# Side-chain replacements in a minibinder against an ArnR1-like protein

The target was the ArnR1-like winged helix-turn-helix domain-containing protein from Candidatus Verstraetearchaeota archaeon.

Target sequence, possibly one domain: MPSEMKLTFMQKCIIKYLGQRIPKREEADKNPIPKGEVMEFTMKEMAKAKDTGIKGSAAGTARWPVMFESALKDLVKAGLVKEMKGFLSSKLTLTESGFQTYDQLIKEEQKQ

Starting minibinder: MSIEDLPEDDQRELRFVLRLAFIFRNGIDPNEPLTPEQRRALARYIEDKIRQFLRAVERGETIWDFARGL

The two are predicted to dock like this:
């Protein structure tokens, strides 16, 4: 599947953060990023975007973890992100295809 | 069990999740610093949710399973 198509804004945030945080692509599996850290970045970026559900959701619902997990699951199914589960938490990294998608996203940002 | 018995990665992730749940629940901008009043409320929220989470762990829940109910 073309990785530059069909990615949501949240999914682009996930991939961008992972690509920025992983110091060496050859060692991506050795230095996975805490899932909570990726989520925090993503939610902060969603809140900066004007038409999100984050600022408009003043009610006490906890829908943000469901939204993040759904976006992440699709990235894992697409072979772009790998989730490495620990005892009660997990860490995330990019696959080779995930890094290719990261490069495409950065190129697209530079054109804008 | 107590929170100190968990691996540091799990303790840190739980705090990330609880902080964001608090922010989202209270309509706070996650890009803005918390006021002193909000920080005190957050501390009470975290203390209460840690107790709930430790019971959830006994039921086999991960942090992310627990987070869906926040």
């Amino acid at each position: 599947m073309p990785s530059e198509m069909k990615l949501t804004f949240m999914q682009k945030c996930i991939i961008k953060y992972l690509g920025q945080r992983i110091p060496k692509r050859e060692e991506a599996d050795k230095n996975p990023i805490p899932k909570g850290e990726v989520m925090e970045f993503t939610m902060k970026e969603m809140a900066k975007a004007k038409d999100t559900g984050i600022k408009g959701s003043a009610a006490g619902t906890a829908r943000w973890p469901v939204m993040f997990e759904s976006a992440l699951k699709d990235l894992v199914k697409a072979g772009l992100v790998k989730e490495m589960k620990g005892f009660l938490s997990s860490k995330l990294t990019l696959t080779e295809s995930g890094f290719q998608t990261y490069d495409q996203l950065i190129k697209e940002e530079q054109k804008q | 069990m107590s929170i100190e018995d968990l691996p540091e990665d799990d303790q840190r992730e739980l705090r990330f999740v609880l902080r964001l749940a608090f922010i989202f629940r209270n309509g706070i901008d996650p890009n803005e610093p918390l006021t002193p009043e909000q920080r005190r409320a957050l501390a009470r929220y975290i203390e209460d949710k840690i107790r709930q989470f430790l019971r959830a762990v006994e039921r086999g829940e991960t942090i992310w399973d627990f987070a869906r109910g926040l």

All structures and outcomes here were computed, with each design scored at its predicted interface; nothing was measured.

## The first helix and its flanking loops

The first step put phenylalanine in place of both Glu13 and Trp64 of the binder, and scored far below the starting design. Glu13 had hydrogen-bonded to the backbone of target Gly36, while binder Trp64 had rested against target Lys35, Met39, Phe68 and Glu69. The variant could not be placed reliably, leaving its contacts unknown.

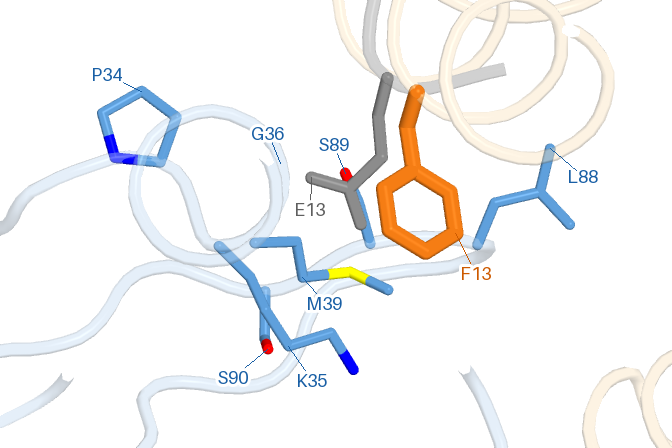
Phenylalanine (orange) in place of binder Glu13 (gray), with target residues including Gly36 and Ser89 in blue. These views use one predicted model apiece and draw its polar contacts as dashes; the text counts only contacts that most of the models share.

Threonine in place of Arg25, with aspartate in place of Asn31, was predicted to diminish binding sharply. Binder position 25 made no lasting contact either way. Asn31 had hydrogen-bonded to the backbone of target Lys44, whereas aspartate, which lacks the amide donor, only grazed target Lys44 and Lys48.

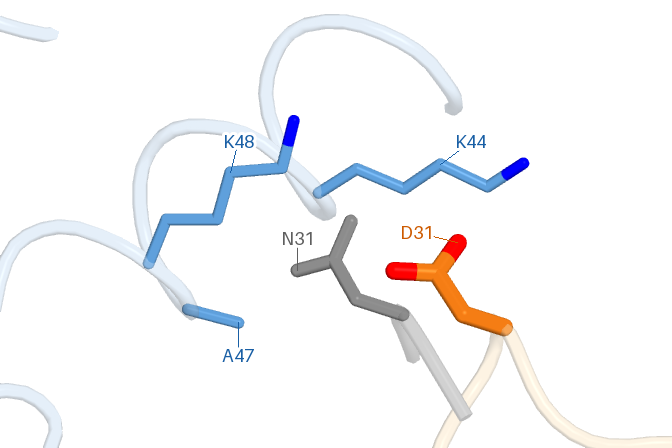
Aspartate in place of binder Asn31, beside target Lys44, Ala47 and Lys48.

With serine in place of Asp10 and leucine in place of Ala21, the design scored below the running best. Serine lost aspartate's hydrogen bonds to target Leu88 and Ser89, perhaps for lack of reach. Leucine, although larger, did not keep alanine's contact with target Trp64.

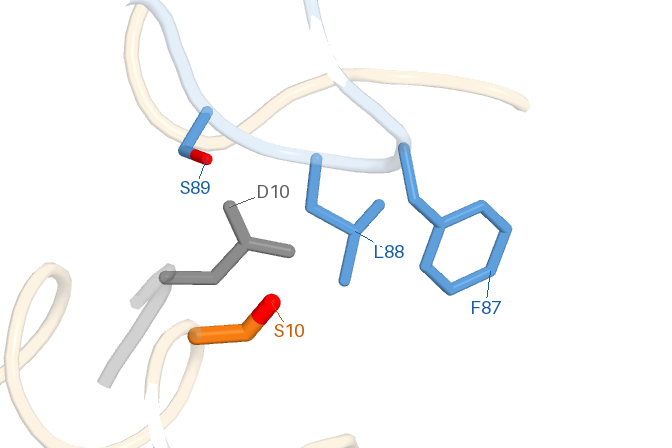
Serine in place of binder Asp10, near target Phe87, Leu88 and Ser89.

Next came methionine in place of Leu6 and leucine in place of Val17, which scored far below the running best. Leu6 had leaned on target Leu88, and Val17 had skimmed target Met39 and Trp64. No dependable arrangement emerged to explain the cost of these conservative replacements.

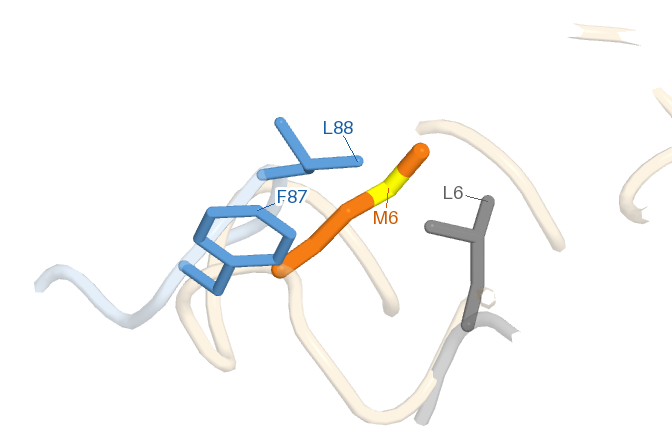
Methionine in place of binder Leu6, overlaid on the earlier design's pose by target Phe87 and Leu88.

Asparagine in place of Asp10 and tyrosine in place of Val57 were predicted to diminish binding greatly. Position 10 again lost its hydrogen bonds, and tyrosine gave up valine's contact with target Leu88. The binder shifted, also losing the salt bridge from its Asp9 to target Lys91.

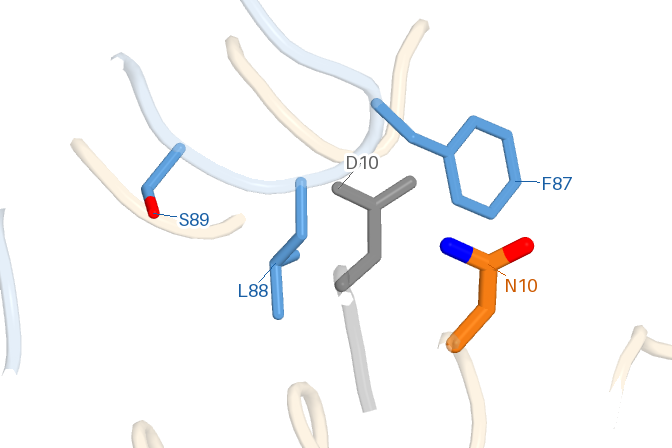
Asparagine in place of binder Asp10, with target Phe87, Leu88 and Ser89.

## Around target Trp64 and Pro65

Glutamine in place of Phe24 scored above the starting design and became the running best. The phenyl ring had lain against target Ile54, Thr61 and Trp64. Glutamine stayed against that tryptophan and hydrogen-bonded to its backbone, suggesting that this site rewarded a polar partner more than hydrophobic bulk.

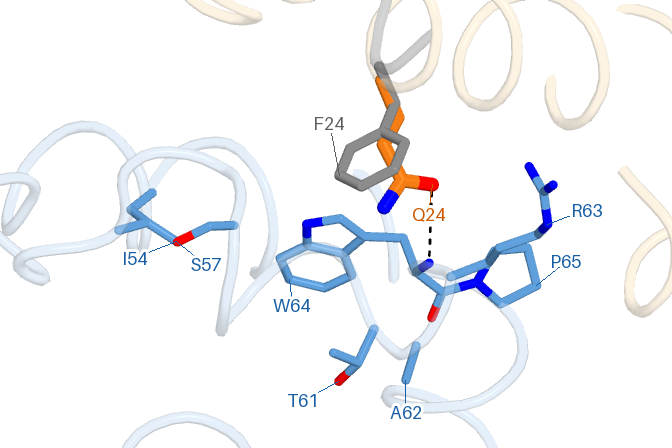
Glutamine in place of binder Phe24, among target Ile54, Thr61 and Trp64.

On this new background, phenylalanine in place of Ile63 and tyrosine in place of Arg68 scored far below the running best. Phenylalanine still touched target Leu88, but the hydrogen bond between their backbones was gone. Tyrosine met target Pro65, where arginine had met target Val66.

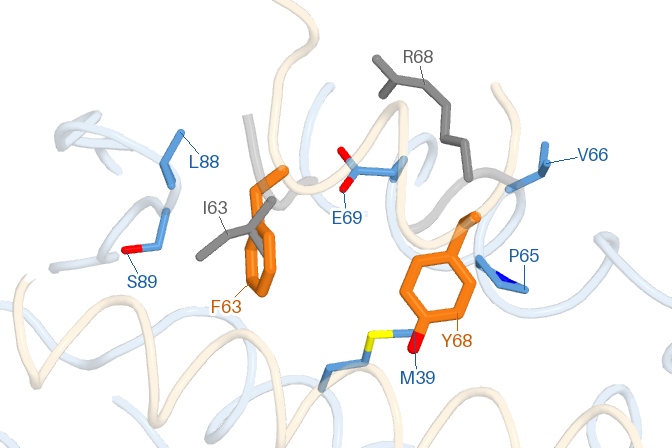
Phenylalanine and tyrosine in place of binder Ile63 and Arg68, near target Pro65, Val66 and Leu88.

## The binder's amino-terminal end

Arginine in place of Ser2 scored about level with the running best and was not kept. Neither residue made steady contact with the target, so the added charge presumably had no partner.

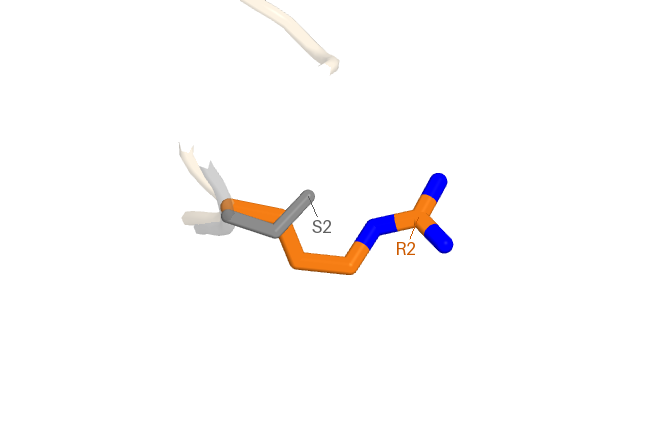
Arginine in place of binder Ser2, with no target residue close enough to show.

Histidine in place of Leu6 was predicted to diminish binding. It only brushed target Leu88, and neighbouring binder Pro7 lost contact with target Phe87. The more polar ring probably suited this hydrophobic patch less well than leucine.

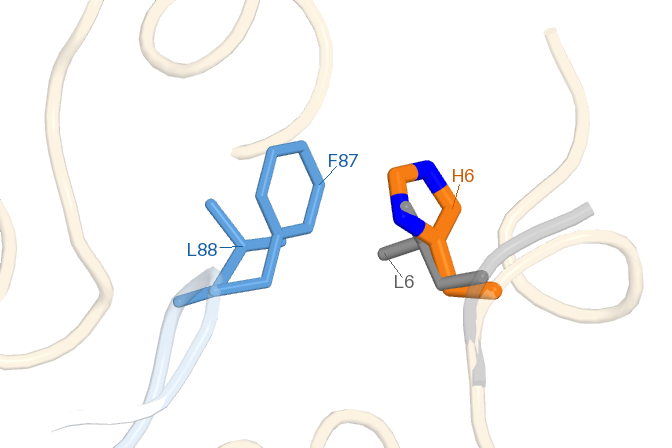
Histidine in place of binder Leu6, beside target Phe87 and Leu88.

Glutamate in place of both Asp9 and Ile46 was predicted to boost binding, and both replacements were carried forward. The longer acid at position 9 retained the salt bridge to target Lys91, while position 46 had no steady target contact before or after. The contacts did not explain the gain.

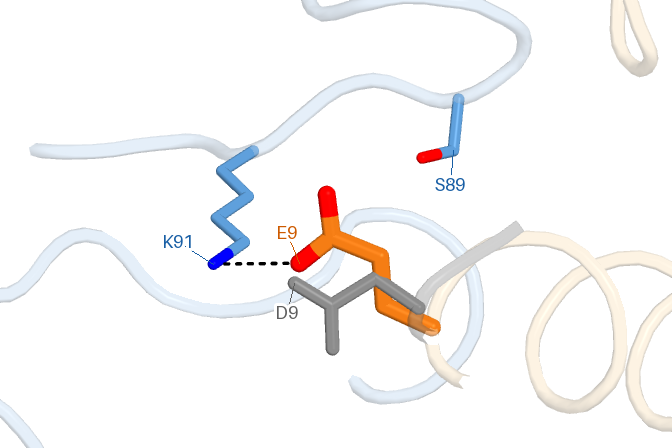
Glutamate in place of binder Asp9, near target Ser89 and Lys91.

## Along the target helix bearing Glu40 and Lys44

Tryptophan in place of Asp29 scored below the running best. Aspartate had scarcely reached target Ala47, whereas the indole settled against target Ala47 and Lys55. Meanwhile binder Leu20 lost contact with target Glu40, so the added packing may have come at a cost elsewhere.

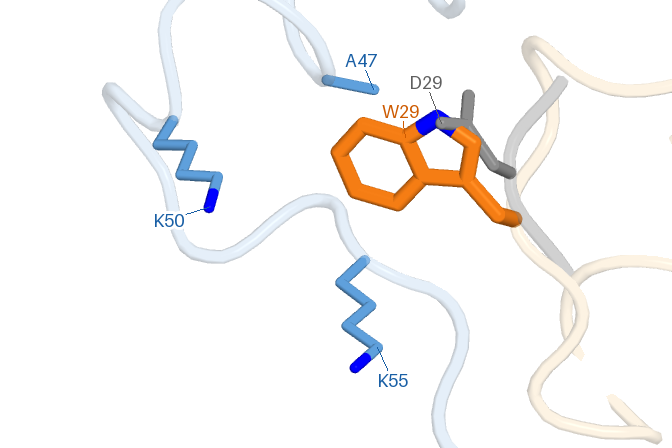
Tryptophan in place of binder Asp29, with target Ala47, Lys50 and Lys55.

A step with aspartate in place of both Pro7 and Asn31 scored far below the running best. Proline's contact with target Phe87 disappeared. Asp31 formed a salt bridge with target Lys48 but again lacked the hydrogen bond to the backbone of target Lys44. The new charge pair apparently could not offset the losses.

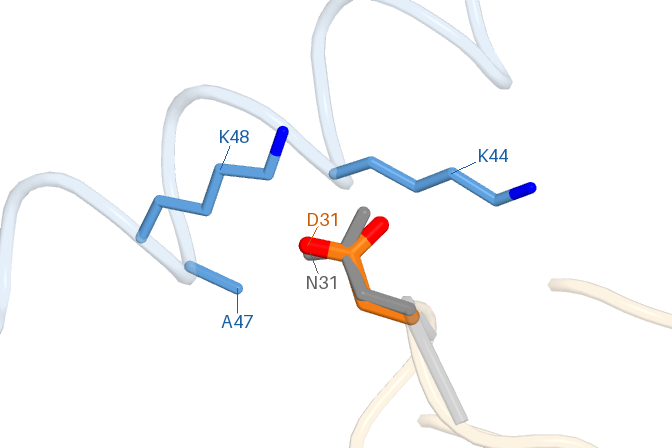
Aspartate in place of binder Asn31, alongside target Lys44, Ala47 and Lys48.

Methionine in place of Phe16, together with leucine in place of Ile28, was predicted to boost binding, and the pair joined the running best. Methionine kept contact with target Gly36 and Glu40 and added target Glu37, while binder Glu13 gained a hydrogen bond to the backbone of target Lys35. A flexible chain may have fitted this helix better, though Leu28, without steady target contact, could also have contributed.

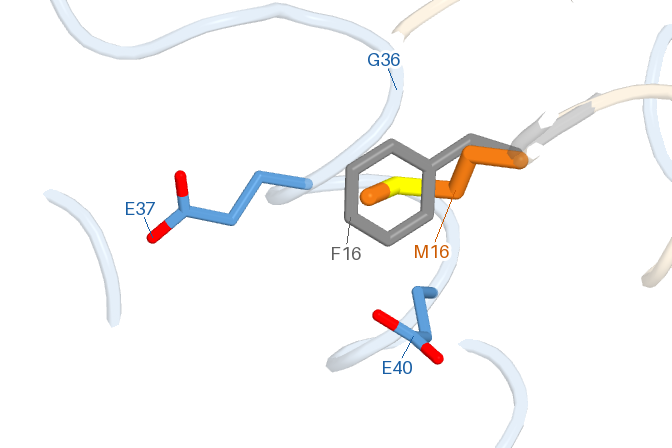
Methionine in place of binder Phe16, by target Gly36, Glu37 and Glu40.

## The target backbone near Ala62, Gly36 and Leu88

Arginine in place of Gln24 and tryptophan in place of Leu70 scored below the running best. Glutamine had by then been hydrogen-bonding to the backbones of target Ala62 and Trp64; arginine merely lay against the latter. Binder Trp70 found no steady partner. This suggested that polarity alone was insufficient at position 24, though the replacements were not separated.

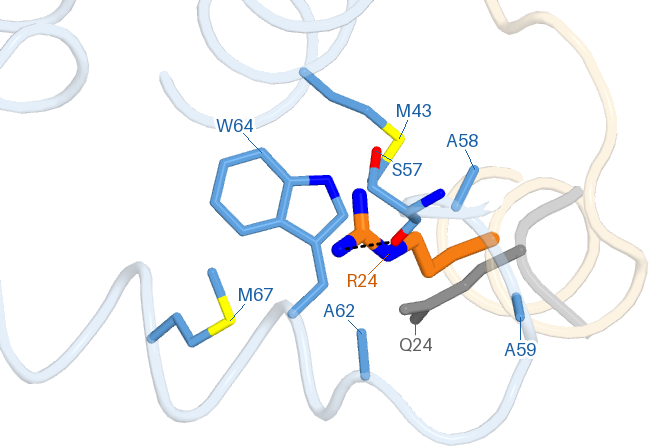
Arginine in place of binder Gln24, near target Met43, Ala62 and Trp64.

Tryptophan in place of Glu13, paired with leucine in place of Ile63, was predicted to diminish binding severely. Tryptophan lay against target Leu88 and Ser89, without glutamate's hydrogen bonds to the backbones of target Lys35, Gly36 and Ser90. Leucine lost the backbone bond to target Leu88, and the binder moved.

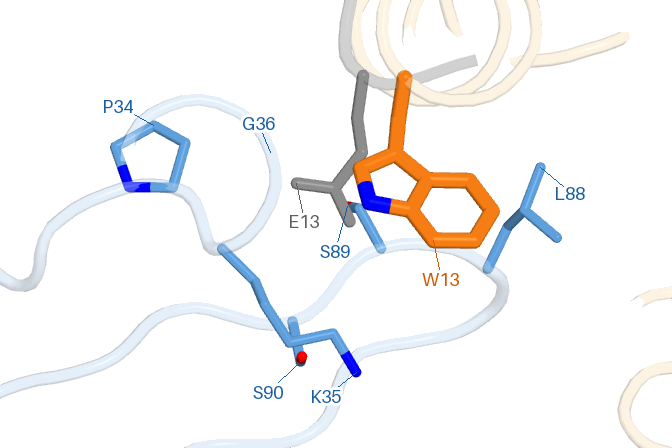
Tryptophan in place of binder Glu13, among target Lys35, Gly36, Leu88 and Ser89.

Leucine in place of Asp29 and valine in place of Ile63 left predicted binding essentially unchanged, and neither was kept. Removing the negative charge near target Asp51 brought no evident benefit. Valine preserved the backbone bond to target Leu88, perhaps because it branches at the beta carbon like isoleucine, unlike leucine or phenylalanine.

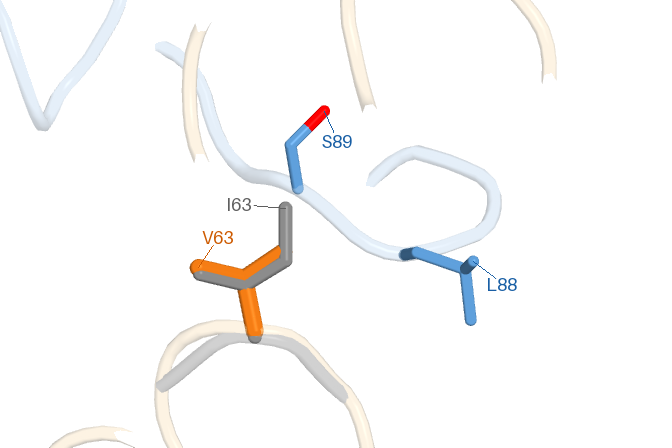
Valine in place of binder Ile63, beside target Leu88 and Ser89.

With leucine in place of Glu13 and phenylalanine in place of Glu61, the design scored far below the running best. Leucine's side chain could form none of glutamate's hydrogen bonds, and the binder shifted. Position 61 only grazed target Leu88 either way, making position 13 the likelier cause.

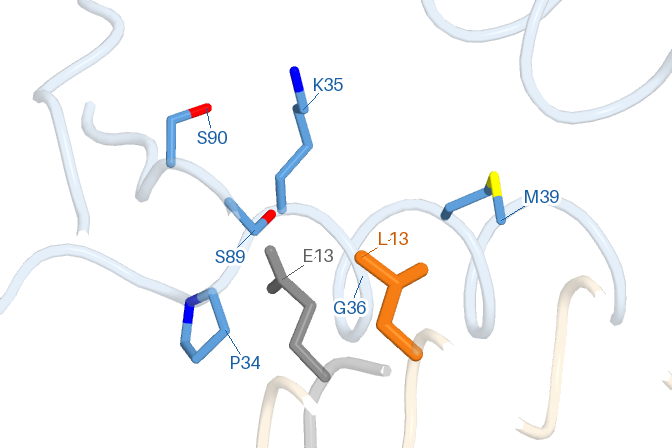
Leucine in place of binder Glu13, with target Gly36, Met39 and Ser89.

## The whole interface

The best design scored far above the start, with a confidently predicted interface, and carried Glu9, Met16, Gln24, Leu28 and Glu46.

Final sequence: MSIEDLPEEDQRELRMVLRLAFIQRNGLDPNEPLTPEQRRALARYEEDKIRQFLRAVERGETIWDFARGL

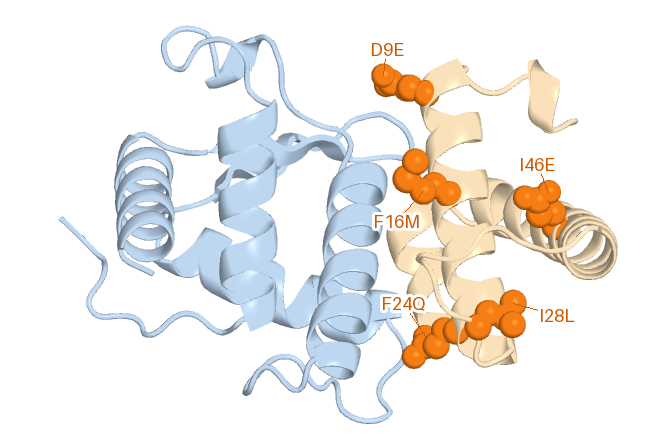
The final complex, with the target pale blue, the binder pale orange and side chains differing from the start as orange spheres.

The predictions favored binder side chains that hydrogen-bonded to the target's backbone: acids at positions 10 and 13, and amides at 24 and 31. Gln24 was the only gain isolated by a single replacement; support for the others came from paired replacements. Binder Glu9 and Arg19 supplied salt bridges to target Lys91 and Glu40.

Around target Phe87 and Leu88, the predictions favored nonpolar partners: binder Leu6 and Pro7, and a beta-branched residue at 63. Binder Met16, Leu20 and Trp64 covered the target helix around Gly36 to Glu40.

The predictions argued against hydrophobic residues at binder position 13, serine or asparagine at 10, aspartate at 31, histidine at 6 and tryptophan at 29. More broadly, they disfavored trading a hydrogen bond to the target's backbone for extra bulk or a new charge pair.